Designing a two-helix minibinder against SecB

A surface that mixes hydrophobic and charged groups poses a double problem: a binder has to cover the nonpolar patches without stranding the polar atoms between them. This site, formed by helices, loops and a strand, was such a surface. It belonged to the protein-export protein SecB from Acetobacteraceae.

Target sequence: MSDQPIQLPNPPNGEPPLPLTLNIQFTKDLSFEVPGAPGIFATLREQPRVDLALDVQARPVQEGENVFEISLIIRADAKAADGTQCFIAELTYCGIFTVNVPQEHLEPVLLVECPRLLFPFARNILADVTAGGGFPPVMLNPIDFVQLWQNRRGQTSGTA

Starting binder: VSKKAFEEFWKEVSENAMRELKRRLAYQAARGMSGKELREMIKEFVESYEITMKRYLEYLEKQ

The two are predicted to dock like this:
Amino acid sequence: MSDQPIQLPNPPNGEPPLPLTLNIQFTKDLSFEVPGAPGIFATLREQPRVDLALDVQARPVQEGENVFEISLIIRADAKAADGTQCFIAELTYCGIFTVNVPQEHLEPVLLVECPRLLFPFARNILADVTAGGGFPPVMLNPIDFVQLWQNRRGQTSGTA
Amino acid sequence: VSKKAFEEFWKEVSENAMRELKRRLAYQAARGMSGKELREMIKEFVESYEITMKRYLEYLEKQ
């Protein structure tokens, strides 16, 4: 097998490999709980406050290869005004990416662009699961993945 | 890396990512996702590019 993967077209000589290919996308983990059901539906008078936490992780599938698993991790934690738990939703949505970029750009491609590509799919999954739980669907706004990446670097820059 | 070179690189990567998004959405359309949903997903991706590029350039200025 040459340097070209079996799934790629056999292009004319001189065409460079794509910077980014999404090979597989999948839900790695999805959980949804309504601890106070059914009683919470009878007593809830106002829309619950939803706290969102979002993280991105990247790991090589094999050491020394240009194939990475990118995980977009979302937790939605909804509470009534009195602090009663309404629902908890957790989603880990993943993509297996082949990345062909210069080393100086690898980290932002993995931690900014890859999760940005996965996000529309994860957003729809979260909306569907929260609606199915009997609540207004959680509709995520666009995410500032650069800010998320910067926050992570400030917290973990010495541990890579 | 210069700001200009980085902007050019990022535009190229994002154009590639848009083509990847559309390819994956074709599979979703075959599974019954509506044309409205497909357009909204593309719209979100375009809007997020603007947010991402703005923040990225701000990050480079602080280095």

The binder's first helix ran from target H105 and V109, past E113, to the strand around L22. Its second helix crossed target F121, P120 and R116 to reach D144, V146 and W149. All structures and outcomes here were computed, and none was measured in an experiment. Each trial made several substitutions in the parent, meaning the best binder so far, and was compared with it.

Trial 1 combined R23H, M33D, F45M and Y56R, and computed binding was far weaker. The variant had no reliable placement on the target, so only the old contacts could be read. Binder F45 had rested on target R116 and L117, Y56 on P108, V146 and W149, and R23 had hydrogen-bonded to the L22 backbone. A charge in the nonpolar surroundings of position 56 was one plausible cost.

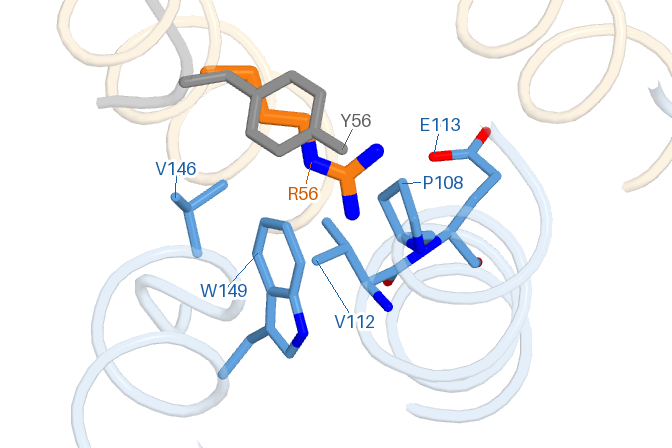
Y56R laid onto the parent's pose, with the old side chain gray, the new one orange, and target P108, V112, E113, V146 and W149 blue. Only one of the repeated predictions is pictured each time, with dashes for its possible hydrogen bonds; the text goes by what most predictions agree on, which may be fewer bonds.

With F6W, R24Q and E37K in trial 2, predicted binding came out stronger than for the parent. Binder E37 had lacked a steady partner, whereas K37 lay against target N124 and formed a salt bridge with D128, a sensible match of charges. Binder Q24 kept the hydrogen bond to target Q25, added one to the L22 backbone and reached F121. W6, like the phenylalanine before it, lay on target H105. The new polar pairings probably helped, and all three substitutions were carried forward.

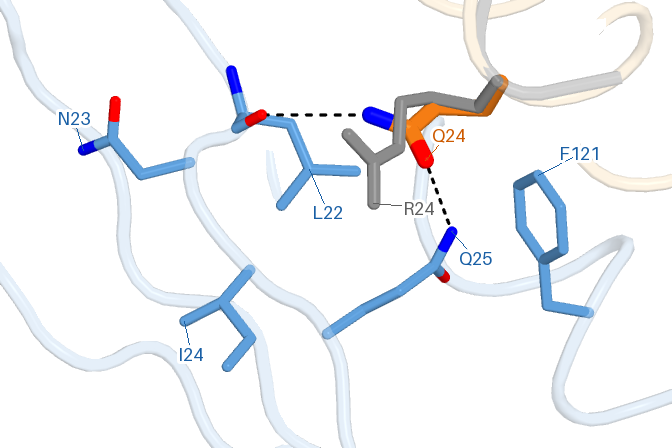
R24Q beside target L22, Q25 and F121.

In trial 3, the predicted verdict on A5Y, F9G, E44Q and E47Y was roughly steady binding. Glycine gave up the hold of binder F9 on target V101, H105 and V109, but the new Y5 covered H105, P108 and V109. A ring one helical turn away may have compensated for the missing one. Binder position 44 exchanged target F119 for R123, and Y47 settled on target P142. The parent was kept.

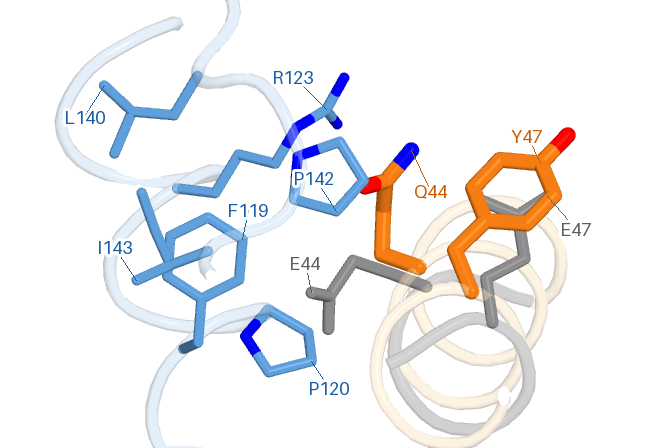
E44Q and E47Y near target F119, R123 and P142.

Trial 4 introduced E12D, A17T and E20R, and computed binding fell sharply. Binder R20 still touched target T21 but lacked the glutamate's hydrogen bond to the L22 backbone. Binder T17 gained a bond to the backbone of target L20 while N16 lost its own, and D12 only grazed target P19. Disturbed pairing along the strand may have outweighed the gains.

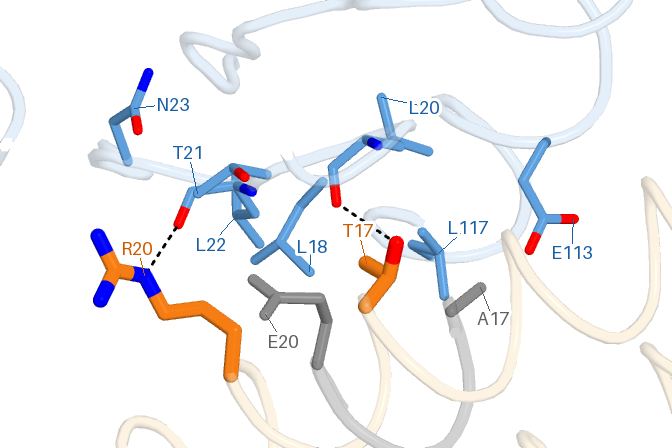
E20R and A17T near target L20, T21, L22 and L117.

With M41L, S48G and Y49G in trial 5, modelled binding came out much weaker. Leucine preserved the contacts with target P120 and F121. The glycines, however, gave up the packing of binder S48 and Y49 around target R116, along with the serine's hydrogen bond. Adjacent glycines also tend to destabilize a helix, which made them the likelier cause.

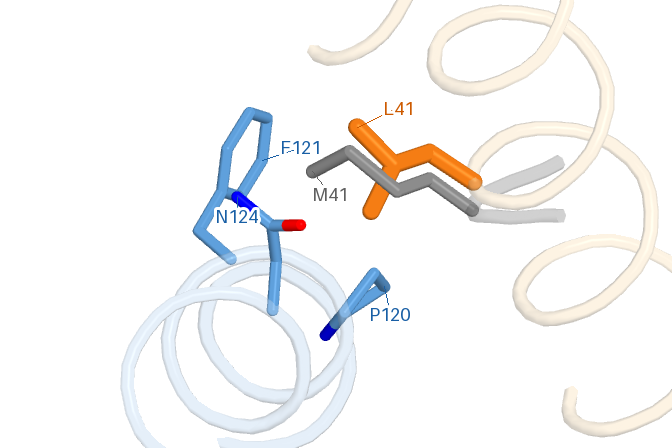
M41L beside target P120, F121 and N124.

The predicted verdict on trial 6, with F9V, F45M and R55V, was greatly worsened binding. No dependable complex emerged. In the parent, binder F9 had covered target V101, H105 and V109, F45 had covered R116, L117 and P120, and R55 had formed a salt bridge with D144. Three separate regions were altered at once, so the blame could not be divided.

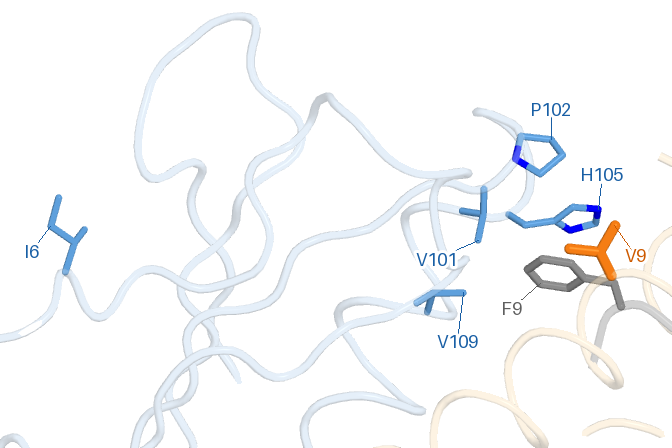
F9V near target V101, H105 and V109.

For N16H, Q24N and R55N in trial 7, the computation gave weaker binding. Binder H16 lost the hydrogen bond to the backbone of target L20, and the shorter N24 still reached target Q25 but no longer L22. Binder N55 replaced the salt bridge to target D144 with a hydrogen bond. Polarity alone seemed insufficient without suitable reach, shape or charge.

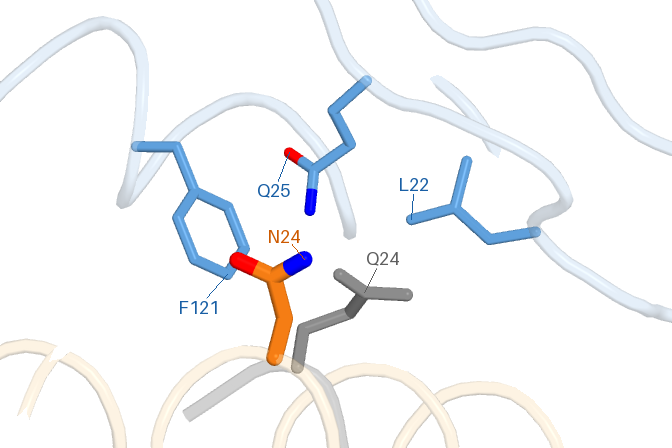
Q24N beside target L22, Q25 and F121.

With A5L, I51V and Y56D in trial 8, predicted binding came out far below the parent's, and the binder could not be placed with confidence. Binder I51 had lain against target P142 and D144, and Y56 against P108, V112, V146 and W149. Aspartate is short and costly to remove from water, so it was probably a poor replacement for that ring.

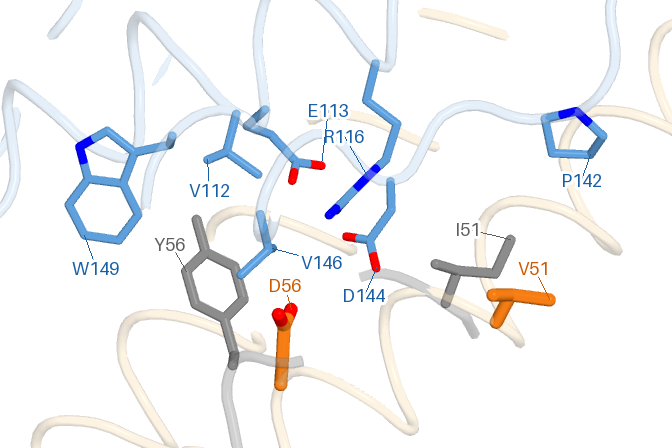
Y56D and I51V near target V112, P142, D144, V146 and W149.

In trial 9, the modelled verdict on W10F, V13L and F45Y was worsened binding. The contacts did not readily explain it. Binder F10 stayed on target E113, L13 reached target L20 and V109, and Y45 added a hydrogen bond to target R116. Against these gains, position 45 left target P120 and binder S14 lost its bond to E113.

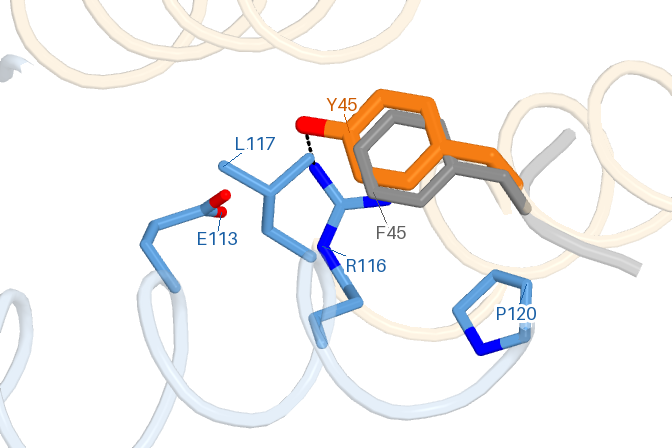
F45Y among target E113, R116, L117 and P120.

Trial 10 made R19I, R23K and F45P, and computed binding was much weaker. Binder positions 19 and 23 had had little contact to lose. P45 still met target P120 and kept a backbone hydrogen bond to R116, but the ring's packing on R116 and L117 was gone. Proline also lacks the amide hydrogen that a helix uses, and may have strained the second helix.

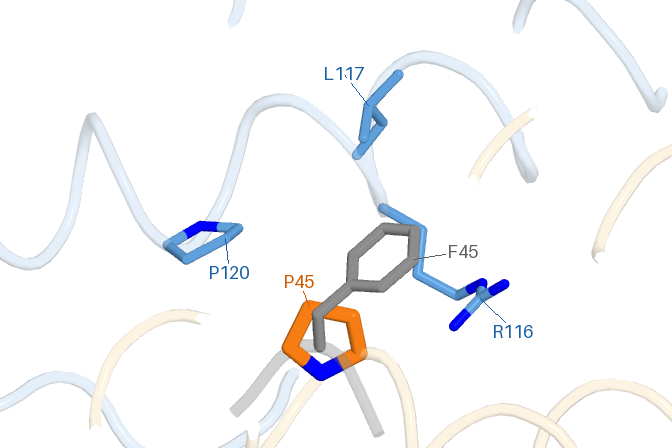
F45P beside target R116, L117 and P120.

With E8N, F9H, N16D and K37M in trial 11, expected binding came out far weaker, with no trustworthy pose. Methionine could not reproduce the salt bridge from binder K37 to target D128. Histidine made position 9 more polar where it had faced target V101 and V109, and aspartate lacked the side-chain donor of N16, which had bonded to the target L20 backbone. Any of these could have mattered.

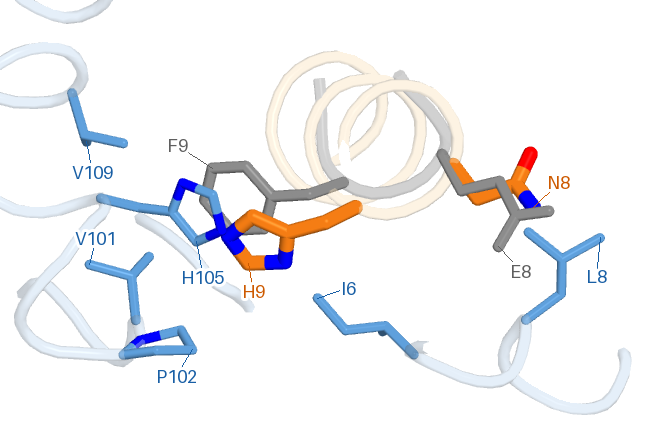
F9H and E8N laid onto the parent's pose, near target V101, H105 and V109.

The computed verdict on A17M, R19E, R55I and Y59E in trial 12 was severely worsened binding. Binder I55 kept target V146 but lost the D144 salt bridge. E59 hydrogen-bonded to target Q150, giving up the tyrosine's packing on W149 and its bond to R153. Binder M17 gained contacts, yet V13 and S14 lost theirs with target E113, so the added bulk may have displaced its neighbours.

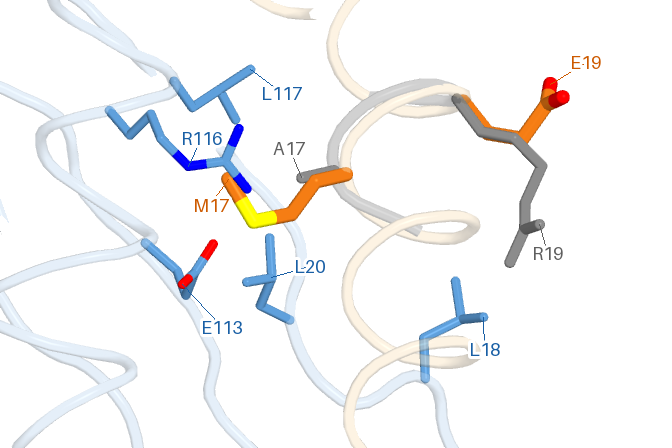
A17M and R19E near target L20, E113 and L117.

Trial 13 combined V13L, E44V and Y49E, and computed binding was tighter. The longer L13 spanned target L20, V109 and E113. Binder V44 lay on target F119 and R123, binder E40 gained a salt bridge to R123, and E49 remained against target R116. Better nonpolar coverage was a plausible reason, although V13L had made the same contacts in the weaker variant of trial 9 and could not be credited alone. This design became the parent.

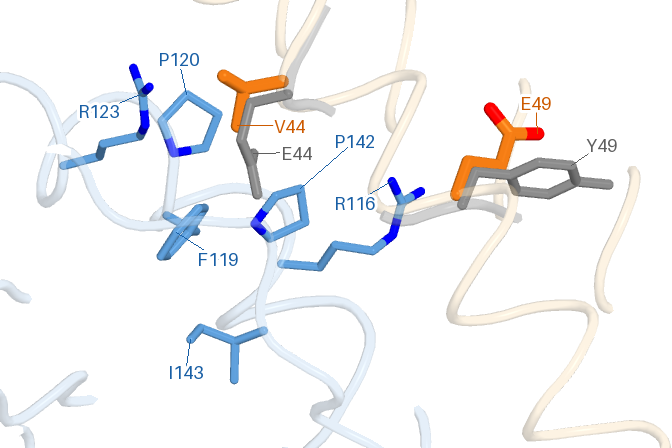
E44V and Y49E near target R116, F119 and R123.

With V44T, S48R, E49I and Y56N in trial 14, predicted binding came out far weaker than for the new parent. The bound arrangement was uncertain. Arginine replaced the small serine that had hydrogen-bonded to target R116, possibly bringing both crowding and repulsion, while asparagine removed the ring that had covered target P108 and V146.

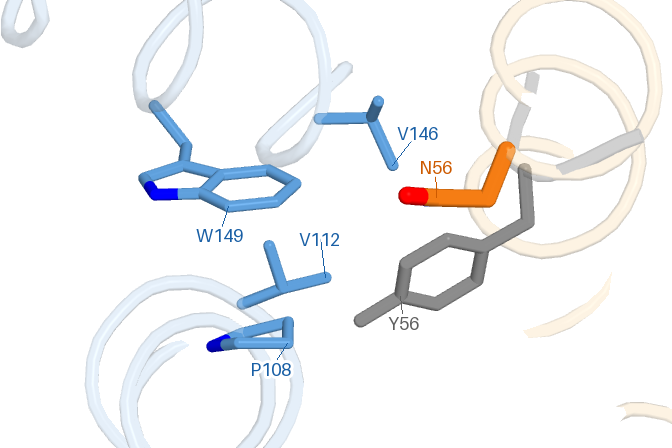
Y56N laid onto the parent's pose, near target P108, V112, V146 and W149.

In trial 15, the predicted verdict on F9Y, L13N, F45A and Y56F was much worse binding. Binder N13 only brushed target V109 and E113, A45 scarcely reached target R116 and P120, and S48 lost its hydrogen bond to R116. The rings at binder positions 9 and 56 stayed engaged, so lost hydrophobic packing at 13 and 45 seemed the better explanation.

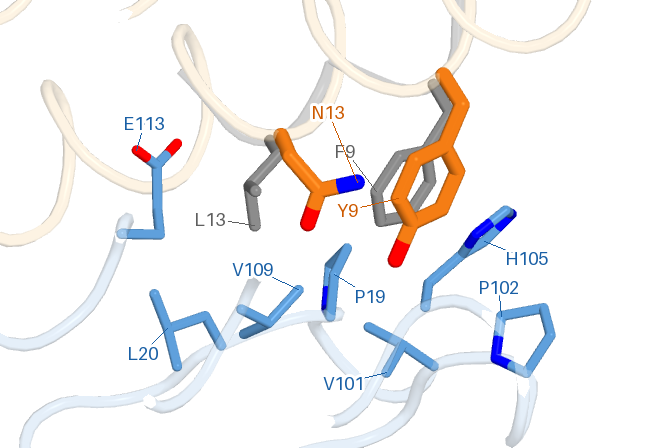
F9Y and L13N near target L20, V101, H105, V109 and E113.

For W10F, E20Q and R55F in trial 16, computed binding was weaker. The smaller F10 had no lasting contact with the target, and F55 lay against target D144 and V146 without a salt bridge. Binder Q20 kept its hydrogen bond to the target L22 backbone, but Q24 lost its own. Several modest losses may have added up.

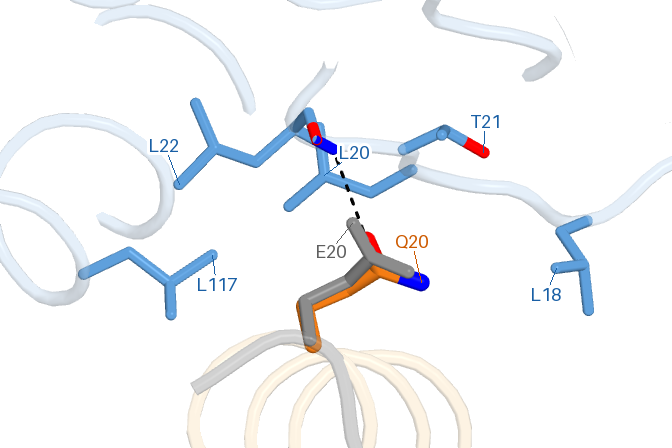
E20Q beside target T21, L22 and L117.

With E47K, E49D and R55K in trial 17, modelled binding came out about equal to the parent's. Lysine preserved the salt bridge to target D144 and the packing on V146, which suggested that positive charge was the useful feature at binder position 55. Binder K47 lay on target P142. D49 formed a salt bridge with target R116 but sat near the like charge of E113, perhaps cancelling the benefit. The parent stayed.

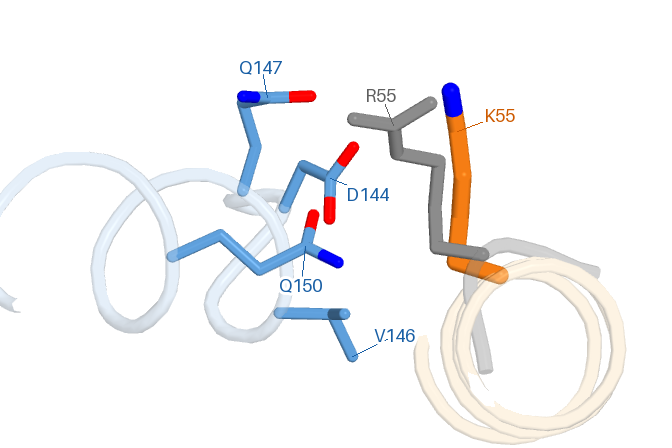
R55K near target D144, V146, Q147 and Q150.

The predicted verdict on R19H, L21M, M41V and Y56W in trial 18 was improved binding. Where tyrosine had touched target P108 and V146, the broader tryptophan also reached V112 and W149. Binder M21 and V41 retained their predecessors' contacts around target F121, and H19 had no steady partner. Elsewhere, binder W10 gained target P108 and V109. Fuller coverage of this nonpolar patch was a likely contributor, though Y56W was not tested alone. All four substitutions were carried forward.

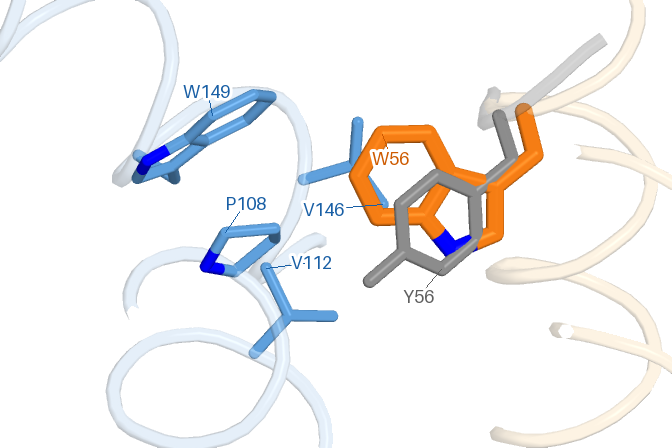
Y56W among target P108, V112, V146 and W149.

Trial 19 introduced A17F, M21Y, R55E and Q63N, and computed binding was far weaker, with no convincing complex. The charge reversal put an acid where binder R55 had paired with target D144, which probably turned attraction into repulsion. The new rings at binder positions 17 and 21 may also have crowded target L117.

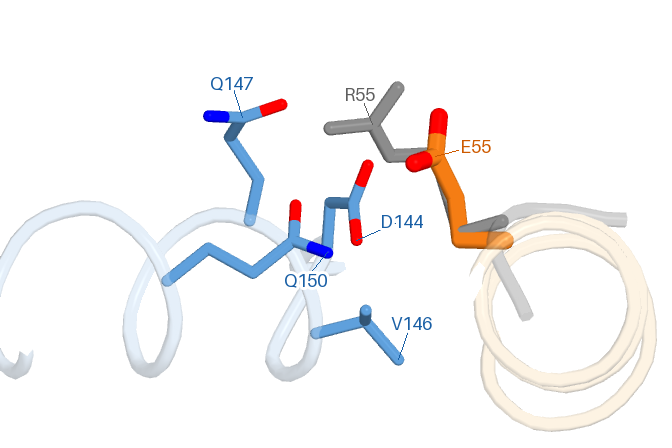
R55E near target D144, V146, Q147 and Q150.

The best design was therefore that of trial 18, predicted to bind far better than the start and modelled with a confident interface. It carried F6W, R24Q and E37K from trial 2, V13L, E44V and Y49E from trial 13, and R19H, L21M, M41V and Y56W from trial 18.

Final binder: VSKKAWEEFWKELSENAMHEMKRQLAYQAARGMSGKKLREVIKVFVESEEITMKRWLEYLEKQ

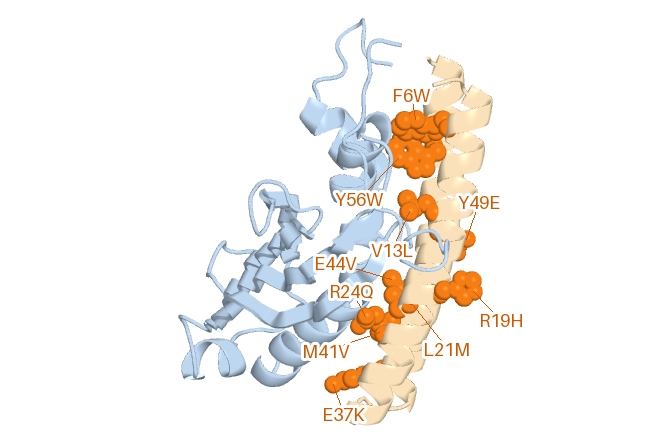
The whole final complex, with the target pale blue, the binder pale orange and the side chains that differ from the start as orange spheres.

Because substitutions always came in groups, the preferences of single positions remained inferences. The predictions favored large hydrophobic side chains over the target's nonpolar patches: tryptophan at binder position 56 against target P108, V112, V146 and W149, phenylalanine at 45 against R116, L117 and P120, and tryptophan at 10 with leucine at 13 around V109. Target H105 and V109 were well served by binder F9, though a ring at position 5 appeared able to stand in. Nonpolar side chains of moderate size at binder positions 21, 41 and 44 suited the stretch from target L117 to F121.

Around that core, the predictions favored matched polar partners. These were a positive charge at binder position 55 for target D144, lysine at 37 for D128, glutamate at 40 for R123, serine at 48 for R116 and tyrosine at 59 for R153, with binder N16, E20 and Q24 hydrogen-bonding to the backbone of the target strand. They went against designs with charged or small polar residues at binder position 56, any tested replacement of F45, no positive charge at 55, side chains larger than alanine at 17, or proline or paired glycines in the second helix.